Scientist: The target is a bacterial DUF1330 domain-containing protein, possibly one domain of a longer chain: MAAYAIGRLQMRDPSWLAEYGPKTAALVEKHGGKYVVRGGAMERLEGEGDLPSVVVVLEFPSMEQAKAWYNDPEYEPMIKLRQGGSDLDLVLVEGL

The starting binder is a nanobody, numbered sequentially rather than by an antibody scheme: QVQLQESGGGLVQAGGSLRLSCAASGNIKHIYFEGWYRQAPGKEREFVAGIFLGVLTDYADSVKGRFTISRDNAKNTVYLQMNSLKPEDTAVYYCAVFDGGTSDPDSSYSYWGQGTQVTVSS

Modelled complex:
């Protein structure tokens, strides 16, 4: 069953993106994942809360591989870098 | 195949304005970066302005408040509005598009225009 990592990111400062983007994409690929949403235009259809700056959706072949990605020691420095310039709500959800 | 075509360069007096355009032909499925670099004589190519992830803008400190990047999705064209130009802005300006999640100009996933000369006289 596929797994989806769904992120709602509020950007404070974009300067970290130059290092974070390529290194994180390589780690996603290492664990069999791919980006299915990586930013792009968004439109409010309903609701009143703040919209995120960016939405990210990753697809992994399994919940196990998604967790292996997130817990990869090579990702930890990238998590710290991202948290320095943004606020992320990230959930992992099993697909059908 | 992606091709990038810059236009809008030229000679302008200090304090003046120019608008650069970068028209893209072809498709890139996953654009991480689209924007502008510049190279002055005897210097290395440097970042000027970019749109990351289709929505997030950033600027080099030397141009913040004077330059504005924007995109026209219908025309597949990126613009750089350059106001309050200074002689130190004189350079060849290159449009760039990076695929695959990198801003590194040495990446194998990068596409570059031929460059357009901007000359700011004092």
């Amino acid at each position: 069953m596929a797994a989806y990592a769904i992120g709602r990111l509020q950007m404070r400062d974009p300067s970290w993106l130059a290092e974070y983007g390529p290194k994180t994409a390589a780690l996603v690929e290492k664990h069999g994942g791919k980006y299915v949403v990586r930013g792009g235009a968004m439109e409010r259809l309903e609701g009143e809360g703040d919209l995120p700056s960016v939405v990210v959706v990753l697809e992994f072949p399994s919940m196990e591989q998604a967790k292996a990605w997130y817990n990869d020691p090579e990702y930890e420095p990238m998590i710290k870098l991202r948290q320095g310039g943004s606020d992320l709500d990230l959930v992992l959800v099993e697909g059908l | 195949q992606v091709q990038l075509q810059e236009s809008g360069g030229g000679l302008v007096q200090a304090g003046g304005s120019l608008r650069l355009s970068c028209a893209a032909s072809g498709n890139i499925k996953h654009i991480y970066f689209e924007g502008w670099y510049r190279q002055a004589p005897g210097k290395e190519r440097e970042f000027v302005a970019g749109i990351f992830l289709g929505v997030l803008t950033d600027y080099a400190d030397s141009v913040k408040g004077r330059f504005t990047i924007s995109r026209d999705n219908a025309k597949n064209t990126v613009y750089l509005q350059m106001n309050s130009l200074k002689p130190e802005d004189t350079a060849v300006y290159y449009c760039a598009v990076f695929d695959g999640g990198t801003s590194d100009p040495d990446s194998s996933y990068s596409y570059w225009g031929q460059g357009t000369q901007v000359t700011v006289s004092s």

Where does it sit?

Colleague: Against a helix and the neighbouring strands. All structures and binding effects here are computed predictions, not experimental measurements. In CDR1, binder Y32 touches target L17, G21 and R38 and hydrogen-bonds to the L17 backbone. CDR2 meets target P14, L17, R38, G40 and V54, while CDR3 reaches A18 and P22.

Scientist: What does F52K+S103F do to the starting design?

Colleague: The modelled interface deteriorates. Binder F52 in CDR2 rests on target L17, and S103 in CDR3 on A18, but the mutant has no reliable pose. Putting charged lysine against a leucine may be costly, as may the added bulk at 103.

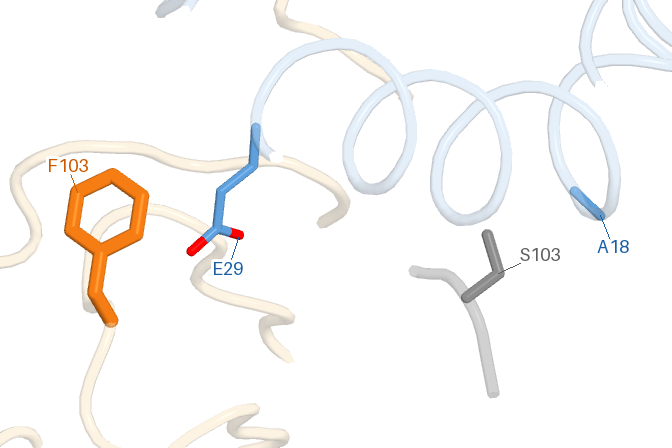
S103F is overlaid on the earlier pose near target A18 and E29, with the old side chain gray, the new one orange and target residues blue. The close-ups each come from a single predicted structure, whose polar contacts are dashed; the text follows the consensus of the predictions, so the two can differ.

Scientist: And Y32K+G100T?

Colleague: That is predicted to destabilize the complex. Lysine would replace the broad ring of binder Y32 with a positive charge near target R38, while G100 in CDR3, which only grazes target A25, would lose flexibility. Without a dependable pose, both explanations remain guesses.

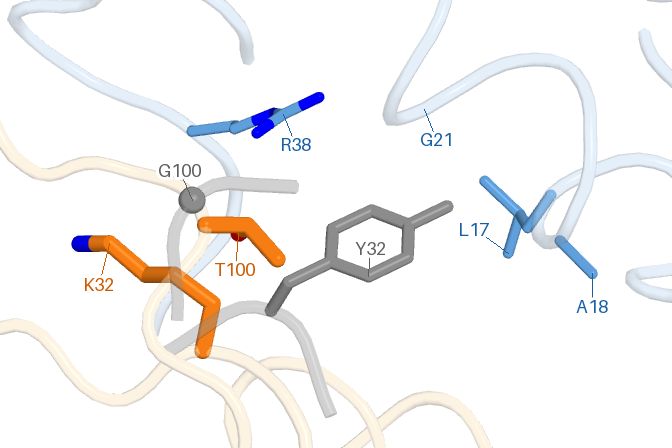
Y32K+G100T is overlaid on the earlier pose beside target L17, A18, G21 and R38.

Scientist: How about L53P+S103M?

Colleague: Predicted affinity falls. Binder L53 in CDR2 lies against target R38 and V54 and makes a backbone hydrogen bond with G40. Proline restricts the backbone and lacks an amide hydrogen, so it could disturb that arrangement. However, the mutant's placement is uncertain, and methionine may also crowd target A18.

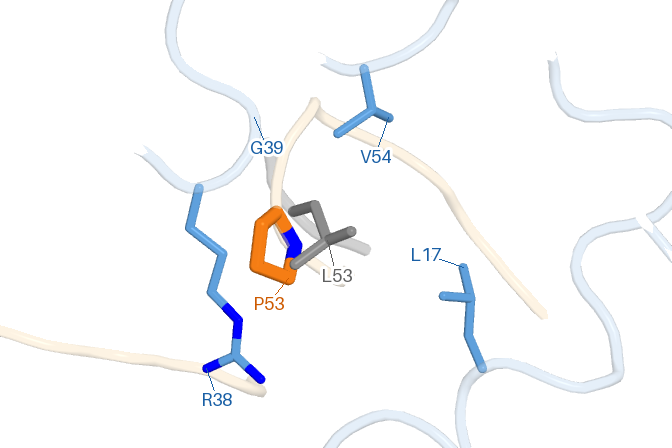
L53P is shown with target L17, R38, G39 and V54.

Scientist: What happens with F52L+L56Y, both in CDR2?

Colleague: The pair is predicted to be tolerated, with no real gain, so the start remains the incumbent. Leucine at 52 keeps the contact with target L17, while position 56 trades V54 for M11 and P14. As the pose shifts, binder L53 gains L17 and D58 loses P14. This nonpolar patch seems to accept more than one hydrophobic arrangement.

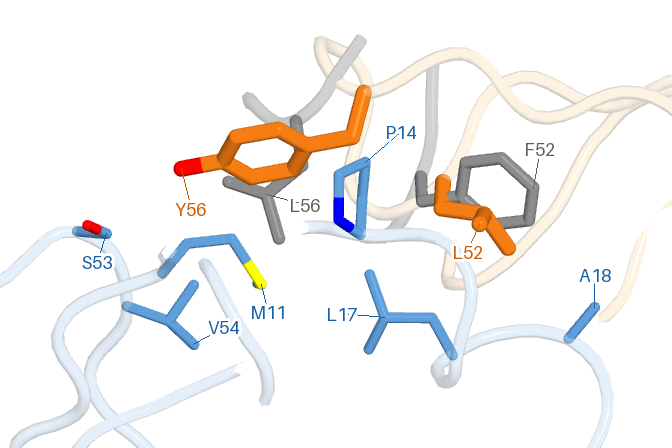
F52L+L56Y appears among target M11, P14, L17, A18, S53 and V54.

Scientist: What about Y32F+D58E?

Colleague: It is predicted to be damaging, and no convincing pose emerges. Phenylalanine lacks the hydroxyl that likely bonds binder Y32 to the target L17 backbone. Glutamate lengthens the acidic side chain at 58 in CDR2, next to target P14. Either could matter.

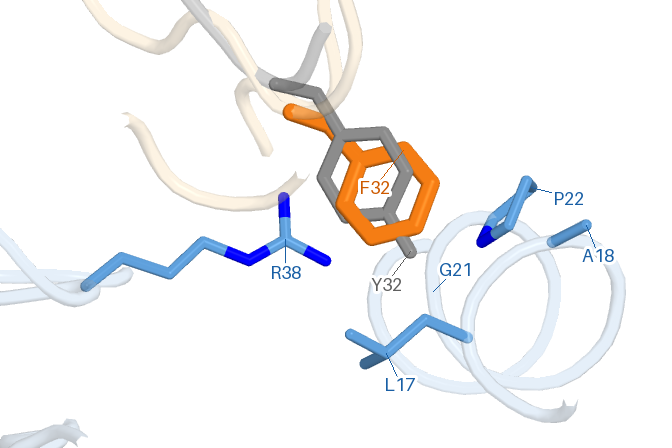
Y32F is drawn with target L17, A18, G21, P22 and R38.

Scientist: And L53N+V55F?

Colleague: The modelled interface deteriorates here. Asparagine puts a polar group where binder L53 covers target V54 and R38, and phenylalanine enlarges V55, which lies against G40. Lost hydrophobic packing is a plausible cause, though the mutant cannot be placed with confidence.

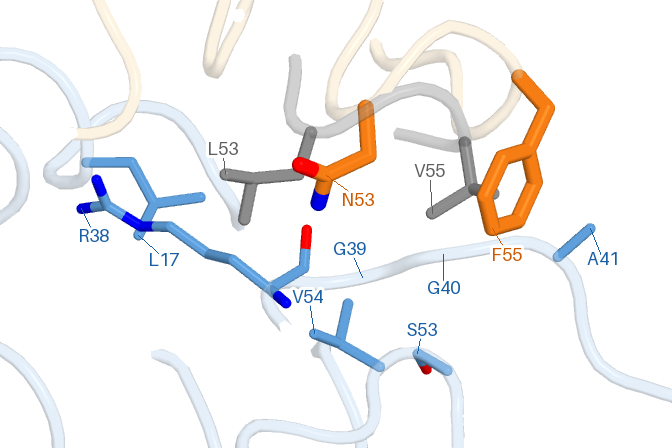
L53N+V55F is shown near target L17, R38, G39, G40, A41, S53 and V54.

Scientist: What comes of L53F+D106S?

Colleague: Predicted affinity rises, and this mutant becomes the incumbent. Binder F53 keeps target R38 and V54 and adds L17 and G39, though the backbone bond with G40 goes. The pose shifts, bringing binder Y32 and F98 onto target P22, and Y109 onto E29. The broader ring plausibly fills the space between helix and strand better. Position 106 in CDR3 has no persistent contact before or after, but removing its charge could still contribute.

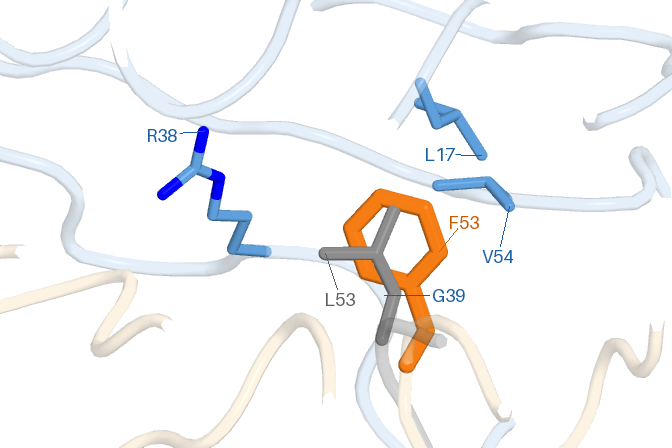
L53F is shown against target L17, R38, G39 and V54.

Scientist: On that incumbent, what does F98T+S108L do?

Colleague: These CDR3 mutations are predicted to destabilize the complex. Threonine removes the ring that binder F98 lays on target P22, and S108 has no stable contact to lose. That suggests a cost at 98, but with no trustworthy pose the two cannot be separated.

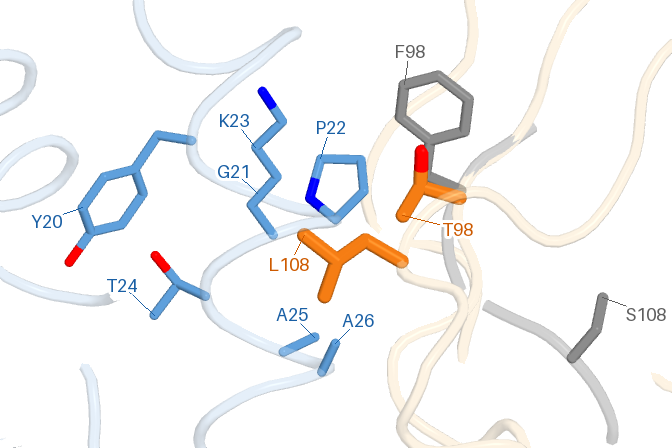
F98T+S108L is overlaid on the earlier pose along target Y20, G21, P22, K23, T24, A25 and A26.

Scientist: How does D58G+S107L fare?

Colleague: The modelled interface improves greatly, making this the new incumbent. Binder D58 touches target P14 and S15 and bonds to the S15 backbone, but it also sits near the like-charged D13. Glycine barely brushes P14 and S15. In the shifted pose, binder F52 and L56 reach P14, and framework K64 forms a salt bridge with D13, while the P22 and E29 contacts of Y32, F98 and Y109 disappear. Relief of repulsion and crowding probably outweighs the lost bonds and packing. Position 107 in CDR3 has no steady contact either way, so its share is unclear.

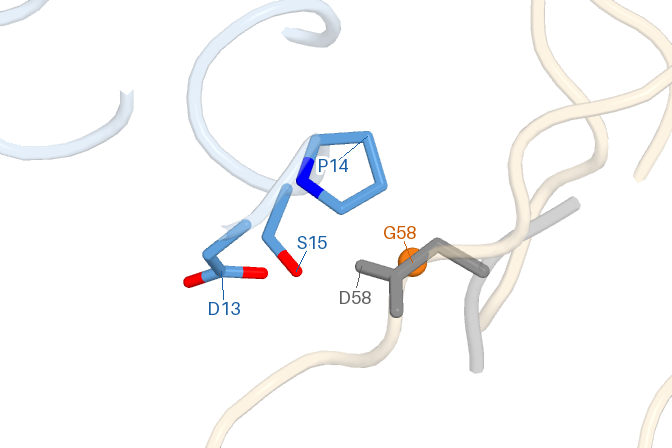
D58G is shown beside target D13, P14 and S15.

Scientist: From there, what about G100Y+S106P?

Colleague: Predicted affinity falls. Binder G100 only skims target R38, whereas tyrosine packs against G21, P22 and A25 and makes a backbone hydrogen bond to R38. But the pose moves, binder P105 loses target E29, and proline at 106 only grazes E29 and K34, where serine sat against E29. Reshaping CDR3 may cost more than the new contacts return.

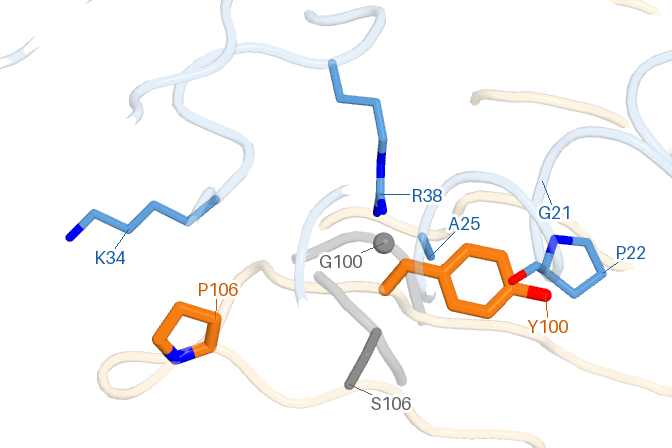
G100Y+S106P is drawn with target G21, P22, A25, K34 and R38, with the old binder overlaid on the new pose.

Scientist: And G58T+G100E?

Colleague: That is predicted to be severely damaging, leaving no credible pose. Both binder glycines lie at the target surface, 58 by P14 and S15, and 100 by R38. Glutamate might seem a natural partner for that arginine, but one or both sites may need glycine's small size or backbone freedom.

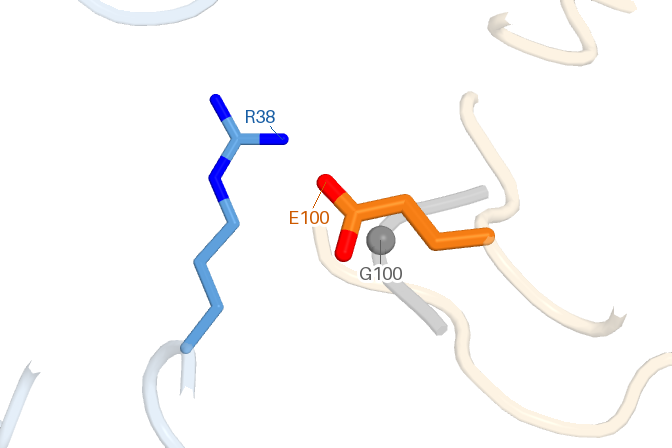
G100E is overlaid on the earlier pose next to target R38.

Scientist: What does S103K+S106R give?

Colleague: Predicted affinity is essentially unchanged, and the incumbent stays. Binder 103 goes from brushing target K34 to a backbone hydrogen bond with Y35, which needs no particular side chain. Arginine at 106 touches target E29 as serine does, without a salt bridge. The added positive charges appear to earn little.

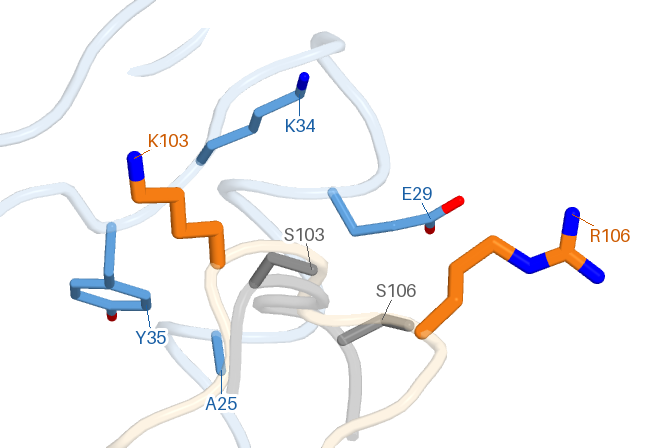
S103K+S106R is shown with target A25, E29, K34 and Y35.

Scientist: How about F52D+G58Q?

Colleague: The modelled interface deteriorates sharply, and the binder has no reliable placement. Its F52 covers target P14, L17 and A18, a nonpolar surface poorly suited to aspartate. Glutamine also restores bulk beside target P14 and S15, so both mutations are suspects.

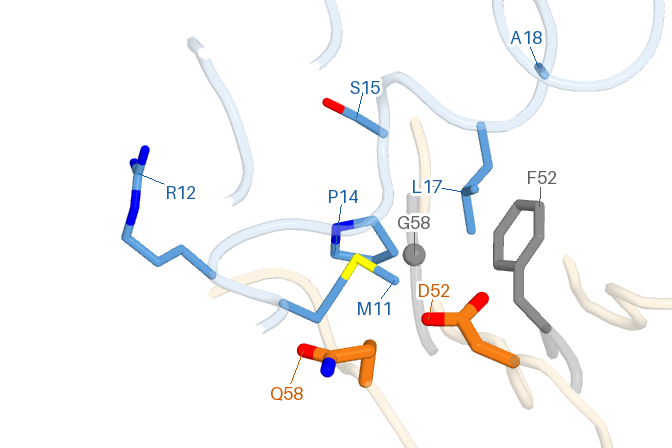
F52D+G58Q appears near target M11, R12, P14, S15, L17 and A18.

Scientist: And Y32W+L56V?

Colleague: It is predicted to destabilize the complex strongly. In the incumbent, binder Y32 hydrogen-bonds to the backbone of target L17 and G21. Tryptophan keeps packing on G21 and R38 and adds P22, but loses both bonds and the L17 contact. Valine at 56 holds target P14 but no longer reaches M11. Elsewhere, binder F98 gains P22 and P105 loses E29. The larger ring seems a poor exchange for tyrosine's bonds, though the shorter valine may share the blame.

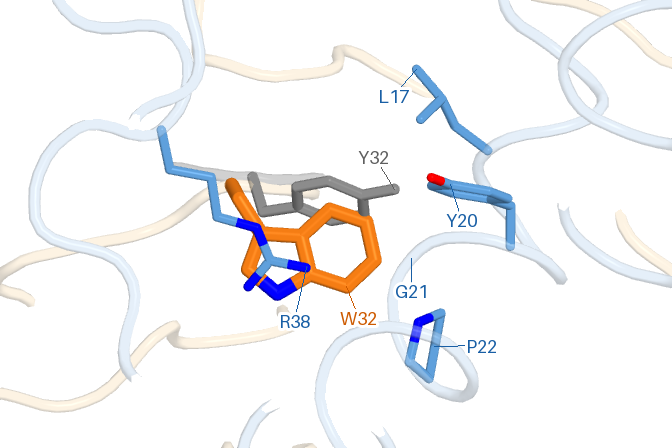
Y32W is shown with target L17, Y20, G21, P22 and R38.

Scientist: What happens with T57L+P105Q?

Colleague: Predicted affinity falls steeply. Binder T57 in CDR2 hardly meets target P14, whereas P105 in CDR3 nestles against E29, K34 and Y35. Glutamine could loosen a loop that proline holds in shape, but no firm pose supports that reading, and leucine could disturb CDR2.

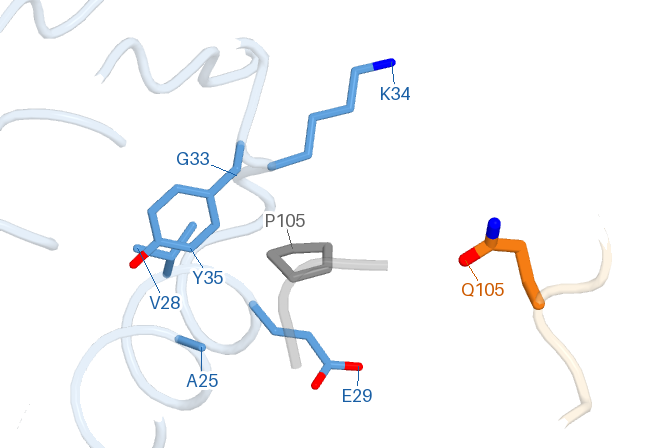
P105Q is overlaid on the earlier pose near target A25, V28, E29, G33, K34 and Y35.

Scientist: What about L56K+D104F?

Colleague: The pair is predicted to be highly damaging. Phenylalanine removes the like-charge pairing of binder D104 in CDR3 with target E29, but only grazes K34. Lysine at 56 keeps target P14 and loses M11. Although binder F52 gains S15, Y32 loses its L17 packing and both hydrogen bonds. As with Y32W+L56V, losing M11 and those bonds accompanies a large drop, suggesting that they help seat the binder.

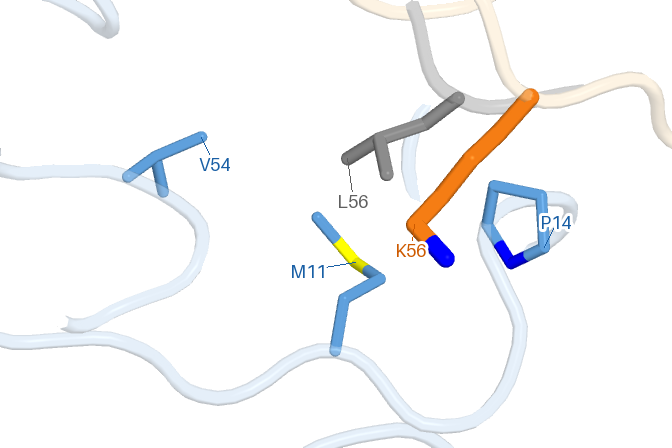
L56K is shown beside target M11, P14 and V54.

Scientist: And V55Y+S108L?

Colleague: This is predicted to be advantageous, and it becomes the incumbent. Neither binder position has a lasting contact beforehand. Now Y55 hydrogen-bonds to the target S53 backbone, and L108 lies against G21, P22 and R38. Binder F98 regains P22, S106 meets K34, and P105 trades E29 for a backbone hydrogen bond to R38. Both new side chains plausibly extend the interface. S108L also appears in the unfavorable F98T+S108L mutant, so its partner mutation or the surrounding design probably matters.

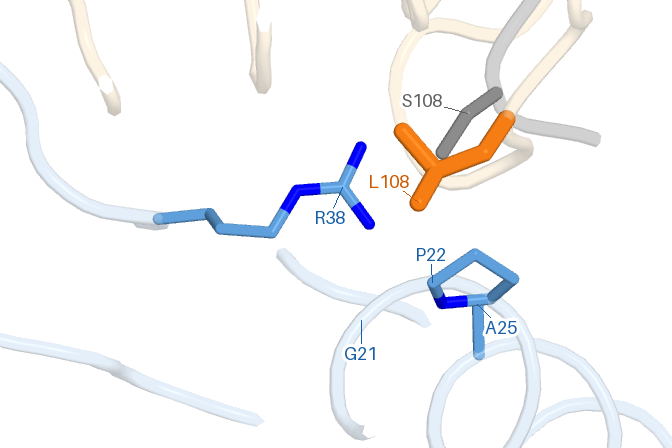
S108L is shown with target G21, P22, A25 and R38.

Scientist: Which design is best overall?

Colleague: The one carrying L53F+V55Y+D58G+D106S+S107L+S108L. Its modelled interface is confident and greatly improved over the start. Its sequence is: QVQLQESGGGLVQAGGSLRLSCAASGNIKHIYFEGWYRQAPGKEREFVAGIFFGYLTGYADSVKGRFTISRDNAKNTVYLQMNSLKPEDTAVYYCAVFDGGTSDPSLLYSYWGQGTQVTVSS

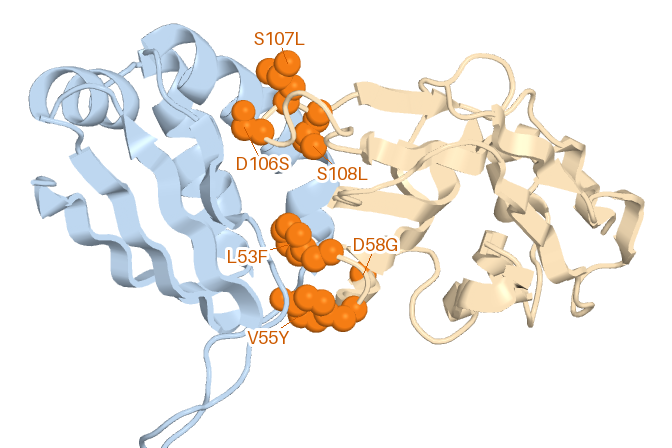
The whole final complex is shown with the target pale blue, the binder pale orange and side chains that differ from the start as orange spheres.

Scientist: So what does this target want from a binder?

Colleague: The predictions favor hydrophobic cover of the target patch around M11, P14, L17 and V54, using phenylalanine or perhaps leucine at binder 52, phenylalanine at 53, and a sizeable nonpolar or aromatic residue at 56. They favor tyrosines at 32 and 55 to bond with exposed target backbone. Near target D13, they prefer glycine at 58 and the positive charge of K64. In CDR3, F98 and L108 cover target P22, and the backbone of residues 105 to 107 bonds to R38.

They argue against charges on the nonpolar patch, an acid near D13, and replacing Y32, G100 or P105. Since the mutations come in pairs, these preferences for individual positions remain inferences.